# Swapping residues in a nanobody against an ArnR1-like protein

The target is an ArnR1-like winged helix-turn-helix domain-containing protein from a Candidatus Bathyarchaeota archaeon, possibly just one domain of it. The site combines loops with neighboring strands and helices.

Target sequence: MLKRYIKEIYPRAYMNKVKDNPLKIKMKLENICVAHSFFILSALKLNSNPLSIPEIAREISRLTMGKITLQDQQARGPTQTLAKRGLLREIPTYYGSRKITKYVITPLGLRYLDALERFLEALKD

Starting nanobody (VHH), 116 residues: EVQLQASGGGLVQAGGSLRLSCAASRSLSDFYRMGWYRQAPGKQRELVASIYDGDIAIYPDSVKGRFAISRDNAENTVYLQMNSLKPEDTAVYYCNTMDEEGNNFWGQGTQVTVSS

Co-folded model of the target and the binder:
């Protein structure tokens, strides 16, 4: 389901409308990248488990069949920003004294993702 | 530690309705999220409905307007009301809960078959 959505919508809508759109430029400069936010939120919506930053990056690659590949460092900032905005919830996970932060999507994050999906659908001719 | 018992599945004609129940062995107040997932043969498991604290419910477009998730805290039970069923809704339905620490718990699943 998501693969069909991303595959059919993302290349055309993203490249033809968002790339040349002043709104895309403003969103990249002021907040988080729309494309990264969409894939991070989608990965967390589709996976029932909380995910760490490396796991989010791997899930994005899996869901896009390798067409979108983020390094862990590239996923970290956008994920942390989404959490600061309440779109994700942080879940501290402990392995002995070692702490790994995992993330789960919130109801606000789900509403935001729904709005992004409708926006991307509207970019289809 | 957490046991989830799903029931209410069955065979129904297109346009019909079913109500699934998921009885939990613990208070529903222990969970951050409760939900229903489904898996058709040869497909990946997909979210059908989630319910969060404050009865905030989330649905994918494929079932929005047709399915309703609810809970009864006194009975420790989560429900999925499925209306206007389509053959595409045929799947094994699993109830799921996640606690505040991110641990997931799964029921054994119940078969829903929608005939045309």
């Amino acid at each position: 389901m998501l693969k069909r959505y991303i595959k059919e919508i993302y290349p055309r809508a993203y490249m033809n409308k968002v790339k040349d759109n002043p709104l895309k430029i403003k969103m990249k400069l002021e907040n988080i990248c729309v494309a990264h936010s969409f894939f991070i939120l989608s990965a967390l919506k589709l996976n029932s488990n909380p995910l760490s930053i490396p796991e989010i990056a791997r899930e994005i690659s899996r869901l896009t069949m390798g067409k979108i590949t983020l390094q862990d460092q590239q996923a970290r900032g956008p994920t942390q920003t989404l959490a600061k905005r309440g779109l994700l919830r942080e879940i501290p996970t402990y392995y002995g004294s070692r702490k790994i932060t995992k993330y789960v999507i919130t109801p606000l994050g789900l509403r935001y993702l729904d709005a992004l999906e409708r926006f991307l659908e509207a970019l289809k001719d | 530690e957490v046991q989830l018992q799903a029931s209410g599945g069955g065979l129904v004609q297109a346009g019909g309705s079913l109500r699934l129940s998921c009885a939990a062995s613990r208070s529903l107040s222990d969970f951050y999220r409760m939900g229903w997932y489904r898996q058709a043969p040869g497909k990946q498991r997909e979210l059908v409905a989630s319910i969060y604290d404050g009865d905030i419910a989330i649905y994918p477009d494929s079932v929005k307007g047709r399915f309703a998730i609810s809970r009864d805290n006194a009975e420790n039970t989560v429900y999925l009301q499925m209306n206007s069923l389509k053959p595409e809704d045929t799947a094994v339905y699993y109830c799921n809960t996640m606690d505040e620490e991110g641990n997931n718990f799964w029921g054994q699943g119940t078969q829903v078959t929608v005939s045309s």

Numbering runs sequentially along each chain, without an antibody scheme. Initially, the binder's CDR1, CDR3 and framework meet the target's Ser48–Pro50 loop. CDR1 and CDR3 also reach target strand residues Arg89 and Val104, while CDR2 lies against target helix residues Pro107 and Leu110. All structures here are computer models, and every effect on binding is predicted from them, not measured.

## p.Glu100Gln

Binder Glu100, in CDR3, forms a salt bridge with target Arg89. What happens when its acid becomes an amide?

The design outperforms the start in silico, and the swap is kept. Gln100 hydrogen-bonds to target Arg89 through both backbone and side chain, which may more than replace the charge pairing. Elsewhere, binder Ile58 gains target Lys45, while binder Tyr52 and Lys64 lose target Pro107 and Asp114, respectively.

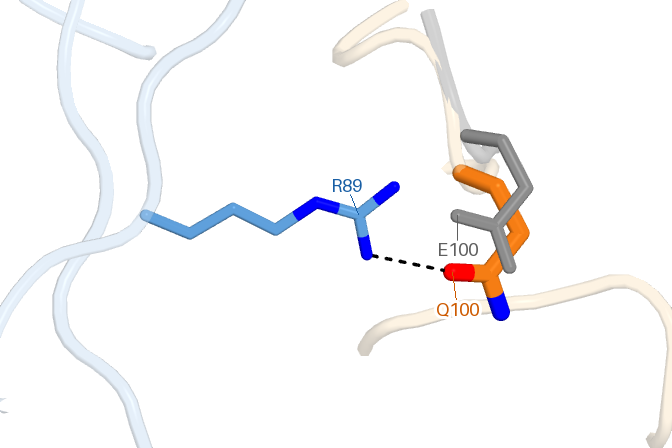
The p.Glu100Gln swap beside target Arg89, with the old side chain gray, the new one orange and the target blue. Here and below, any dashes link polar atoms that lie close in one sampled model; some don't hold up in repeat predictions, and the text doesn't count them.

## p.Asn104Asp

In CDR3, binder Asn104 hydrogen-bonds to the target's Ser48 backbone and Asn49. How does the similarly shaped aspartate fare?

It is computed to be strongly unfavorable against the best design so far, so Asn104 stays. No reliable binding arrangement emerges. Aspartate's side chain adds charge and cannot donate a hydrogen bond, which probably suits this loop poorly.

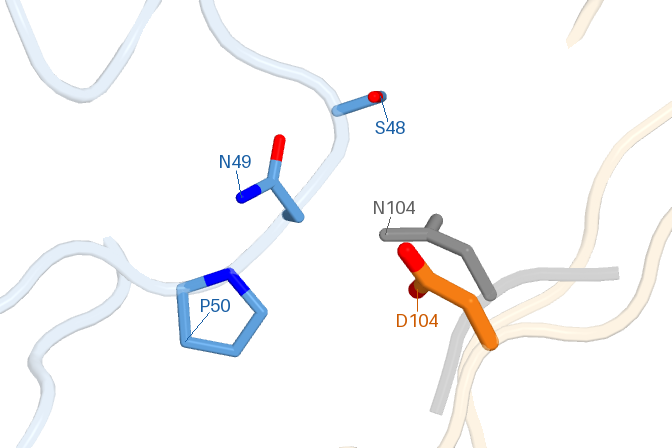
The p.Asn104Asp swap with target Ser48, Asn49 and Pro50.

## p.Tyr32Glu

Binder Tyr32, in CDR1, rests against target Arg89 and Val104 and hydrogen-bonds to the target's Ile105 backbone. What does an acid do beside that arginine?

This design underperforms the best design so far in silico and is dropped. Glu32 forms a salt bridge with target Arg89, but tyrosine's contacts disappear and the binder shifts. The charge pair apparently cannot repay the lost packing and hydrogen bond.

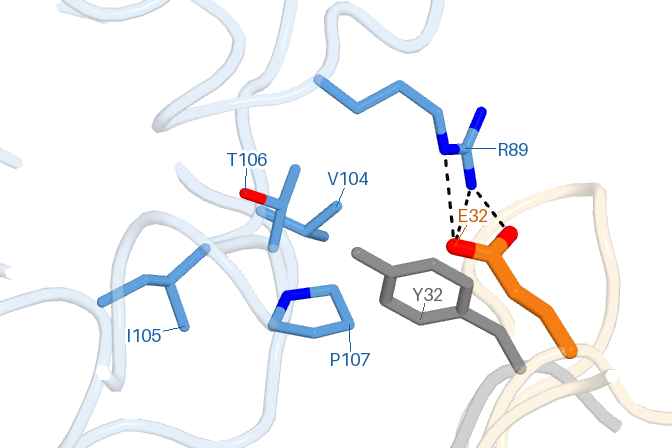
The p.Tyr32Glu swap with target Arg89 and Val104 through Pro107.

## p.Tyr32Phe + p.Arg33Met + p.Ile56Val

Binder Tyr32 contacts target Arg89, Val104 and Ile105, and its neighbor Arg33 touches target Ser48 and hydrogen-bonds to that backbone. In CDR2, Ile56 meets target Pro107. What follows from changing all three?

The combination is computed to be highly unfavorable, and none of it is kept. The binder cannot be placed with confidence. Removing two hydrogen-bonding groups may be responsible, but their effects are not separated.

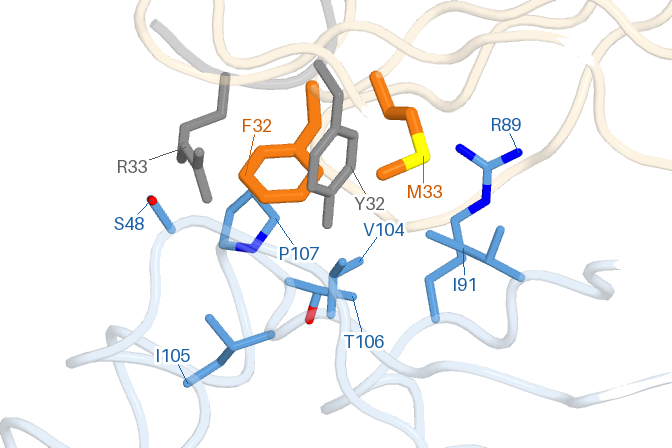
The p.Tyr32Phe + p.Arg33Met swaps with target residues including Ser48, Arg89, Val104 and Ile105.

## p.Ile58Thr

Binder Ile58, in CDR2, lies against target Lys45 and Leu110. How does a smaller, polar side chain compare?

Threonine outperforms the best design so far by a wide margin in silico and joins Gln100. It keeps both contacts and adds a hydrogen bond to target Lys45, suggesting that a hydroxyl suits this partly polar spot. Binder Leu47 and the Tyr59 backbone now engage that lysine too, and binder Gln44 reaches target Arg62.

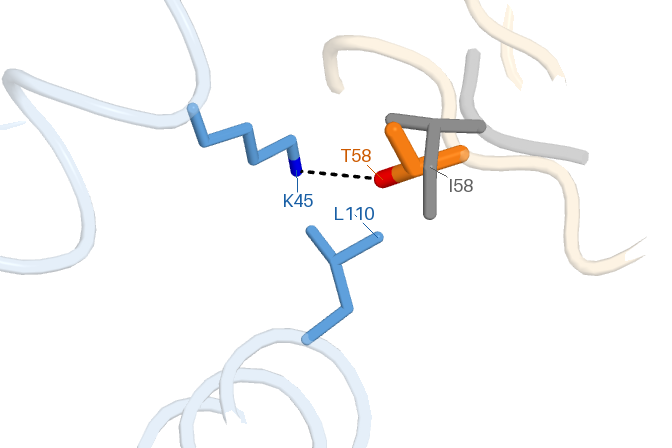
The p.Ile58Thr swap with target Lys45 and Leu110.

## p.Asn103Arg

Binder Asn103 sits in CDR3 without any lasting target contact. Does a long, positive side chain change anything?

The swap is computed to be roughly neutral and is not adopted. Arg103 finds no consistent partner either, which likely explains the tie.

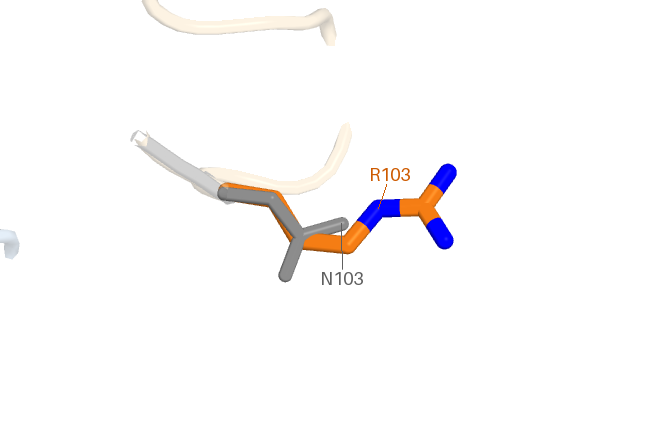
The p.Asn103Arg swap, with no target residue near enough to draw.

## p.Ile56Val

Binder Ile56 leans on target Pro107. What is the effect of trimming one carbon, with no other swap?

In silico, the design is about level with the best design so far, and Ile56 remains. Valine still meets the proline, so either hydrophobic side chain seems adequate, although binder Gln44 loses target Arg62.

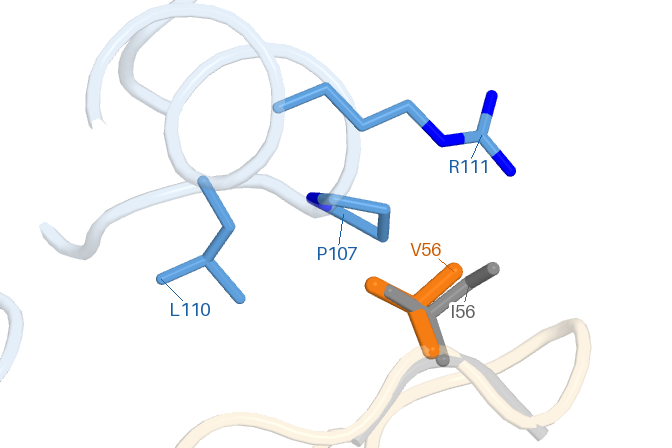
The p.Ile56Val swap with target Pro107, Leu110 and Arg111.

## p.Asp53Glu

In CDR2, binder Asp53 only grazes target Pro107. What does a longer acid do?

The computed result is essentially unchanged, and the swap is set aside. Glu53 makes the same marginal contact, so its extra reach appears to add little. Binder Gln44 again loses target Arg62.

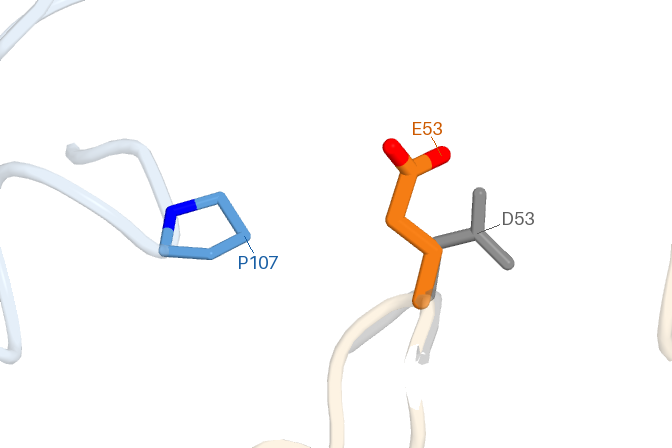
The p.Asp53Glu swap with target Pro107.

## p.Tyr32Asn

Binder Tyr32 still spans target Arg89 and Val104 and bonds to the Ile105 backbone. How does a small, neutral amide fare there?

It underperforms heavily in silico, so tyrosine stays. Asn32 scarcely reaches target Arg89 and Val104, and the binder loses contacts with target Lys45 and Arg62. Asparagine is probably too short to fill the ring's place.

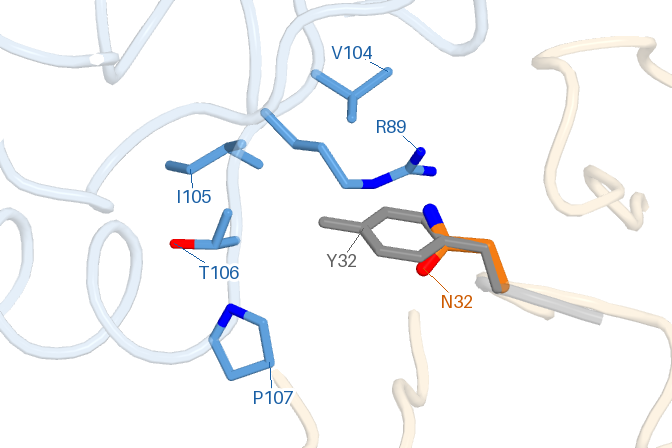
The p.Tyr32Asn swap with target Arg89 and Val104 through Pro107.

## p.Met34Val + p.Asp53Glu + p.Tyr59Phe

Binder Met34, in CDR1, has no stable target contact. In CDR2, Asp53 brushes target Pro107, and Tyr59 makes a backbone hydrogen bond to target Lys45. What do these swaps do together?

They are computed to be favorable against the best design so far, and all three carry forward. Val34 has no regular target partner, Glu53 skims target Arg89 and Pro107, and Phe59 keeps the backbone bond. Binder Ile56 also gains target Leu110. These contacts do not clearly explain the gain, and no single swap can take credit; p.Asp53Glu alone is about neutral.

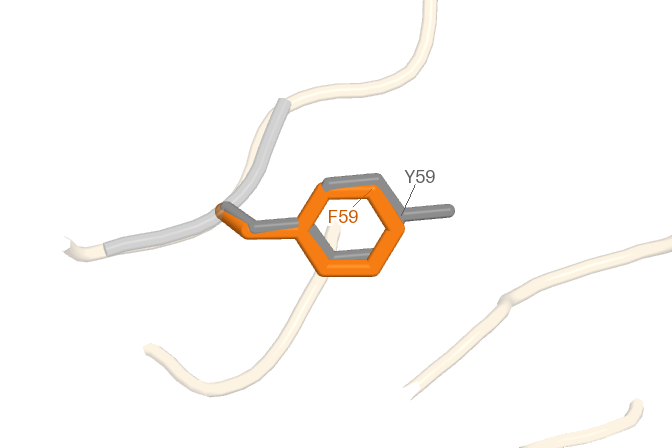
The p.Tyr59Phe swap, with no target residue close enough to draw.

## p.Glu53Phe + p.Ile56Thr + p.Gly102Glu

Binder Glu53 lightly touches target Arg89 and Pro107, while binder Ile56 covers target Pro107 and Leu110. Gly102, in CDR3, grazes target Pro50 and Ile91. What comes of adding a ring, a hydroxyl and an acid, respectively?

The design greatly underperforms in silico and is discarded. With no dependable model of the complex, the cause is uncertain. Threonine may weaken a hydrophobic contact, or the two larger residues may crowd the interface.

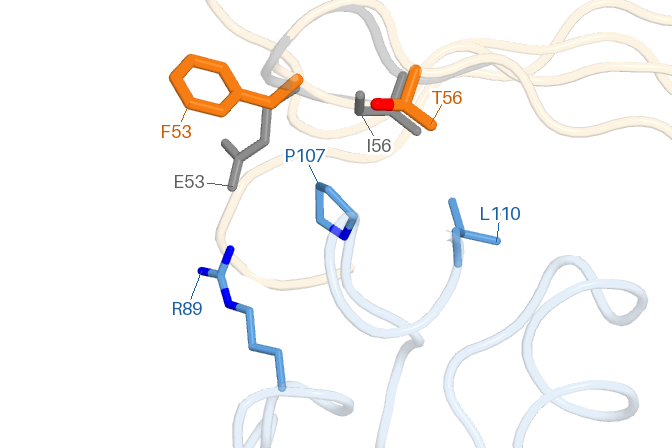
The p.Glu53Phe + p.Ile56Thr swaps laid onto the earlier design's pose, with target Arg89, Pro107 and Leu110.

## p.Arg33Ser + p.Thr58Val + p.Met98Thr

Binder Arg33 bonds to the target's Ser48 backbone, and binder Thr58 sits against target Lys45 and Leu110. Met98, in CDR3, contacts target Pro50 and Val104. How does this trio of swaps compare?

It is computed to be far less favorable than the best design so far and is left behind. No trustworthy placement results. Shortening binder residues 33 and 98 could loosen the hold on the target loop, and valine lacks threonine's hydroxyl, but no cause is isolated.

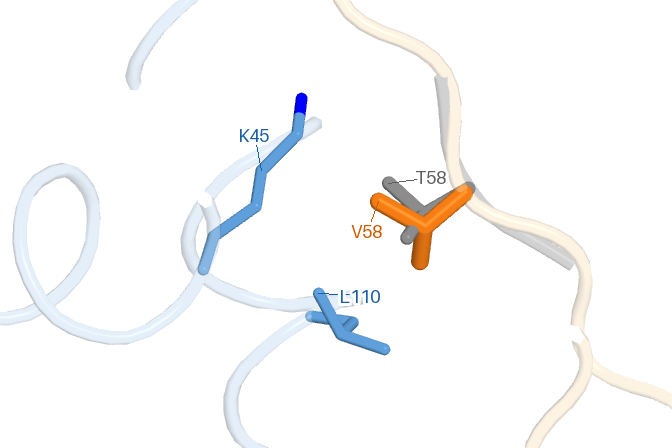
The p.Thr58Val swap overlaid on the earlier design's pose, with target Lys45 and Leu110.

## p.Asn104Asp

Binder Asn104 still hydrogen-bonds to target Ser48 and Asn49. How does aspartate fare now that Val34, Glu53, Thr58 and Phe59 are present?

Once more it underperforms sharply in silico, and asparagine is retained. This time the model shows Asp104 hardly touching either target residue, with both hydrogen bonds gone. The two attempts suggest that the loop prefers a neutral partner able to donate a hydrogen bond.

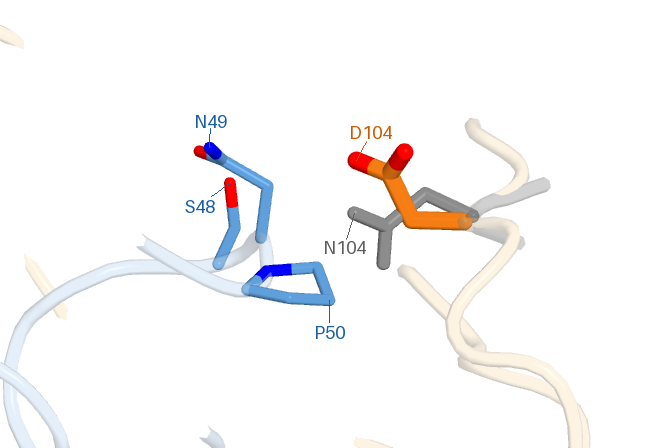
The p.Asn104Asp swap beside target Ser48, Asn49 and Pro50.

## p.Tyr52Gln

Binder Tyr52, in CDR2, presses against target Ile105 and Leu110. What happens with a flexible amide in its place?

The swap is computed to be strongly unfavorable and is not kept. Gln52 hydrogen-bonds to the target's Ile105 backbone and still meets Leu110, but binder Tyr32, Leu47 and Thr58 lose their packing against target Arg89, Lys45 and Leu110, respectively. The ring may therefore help seat the wider interface.

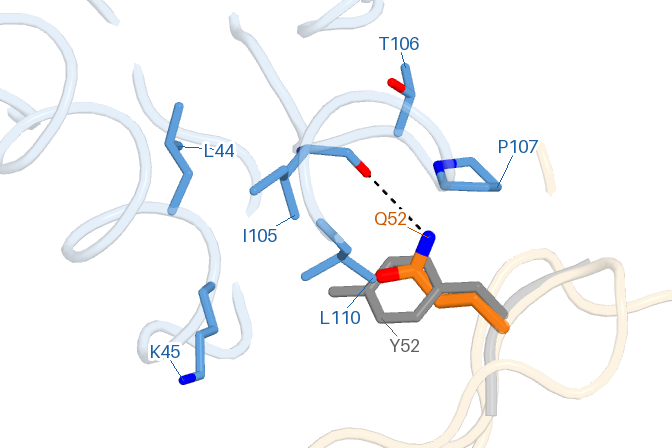
The p.Tyr52Gln swap with target residues including Lys45, Ile105 and Leu110.

## p.Tyr32Phe + p.Tyr52Met + p.Met98Val

Binder Tyr32 contacts target Arg89, Val104 and Ile105; binder Tyr52 meets target Ile105 and Leu110; and binder Met98 touches target Pro50 and Val104. How do three nonpolar replacements perform?

Together they underperform the best design so far by a large margin in silico, and none is adopted. The modelled complex is too uncertain to read. Shape and the hydroxyl of binder Tyr32 may matter beyond hydrophobicity, though the individual effects are unknown.

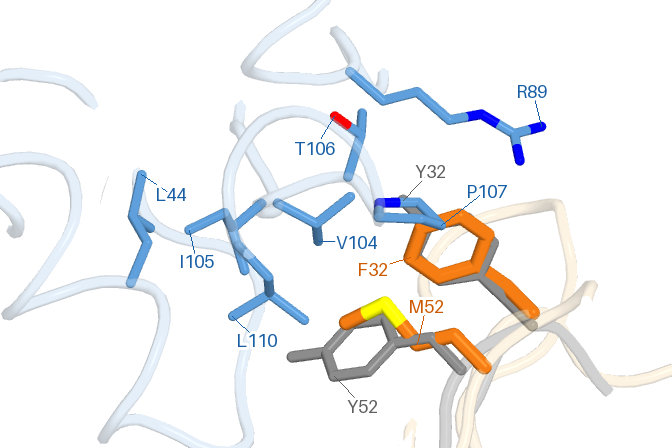
The p.Tyr32Phe + p.Tyr52Met swaps with target residues including Arg89, Val104, Ile105 and Leu110.

## p.Met34Val + p.Asp53Glu + p.Ile58Thr + p.Tyr59Phe + p.Glu100Gln

These swaps make up the best design overall, which far outperforms the start in silico and has a confidently predicted interface.

Final sequence: EVQLQASGGGLVQAGGSLRLSCAASRSLSDFYRVGWYRQAPGKQRELVASIYEGDIATFPDSVKGRFAISRDNAENTVYLQMNSLKPEDTAVYYCNTMDQEGNNFWGQGTQVTVSS

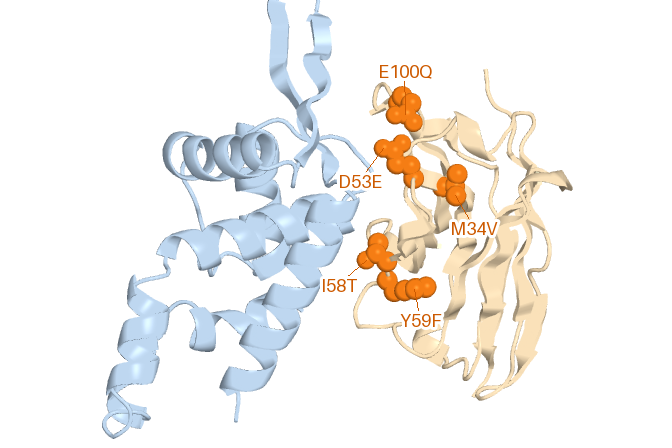
The whole final complex, with the target pale blue, the binder pale orange and side chains that differ from the start as orange spheres.

What does this target want from a binder? At its Ser48–Pro50 loop, the predictions favor a neutral amide at binder position 104, accompanied by Arg33, Tyr37, Met98 and Trp106. Across target Val104, Ile105 and Leu110, they favor binder tyrosines at 32 and 52, with isoleucine or valine at 56 against target Pro107. Beside target Lys45 and Arg89, they prefer neutral polar partners, binder Thr58 and Gln100, although the final model shows only packing for Thr58.

The predictions argue against aspartate at binder position 104 and against trading either tyrosine for a smaller polar residue, even one that gains a salt bridge or hydrogen bond. Binder Arg33 and Met98 seem safest left alone, though they are changed only in combination with other swaps.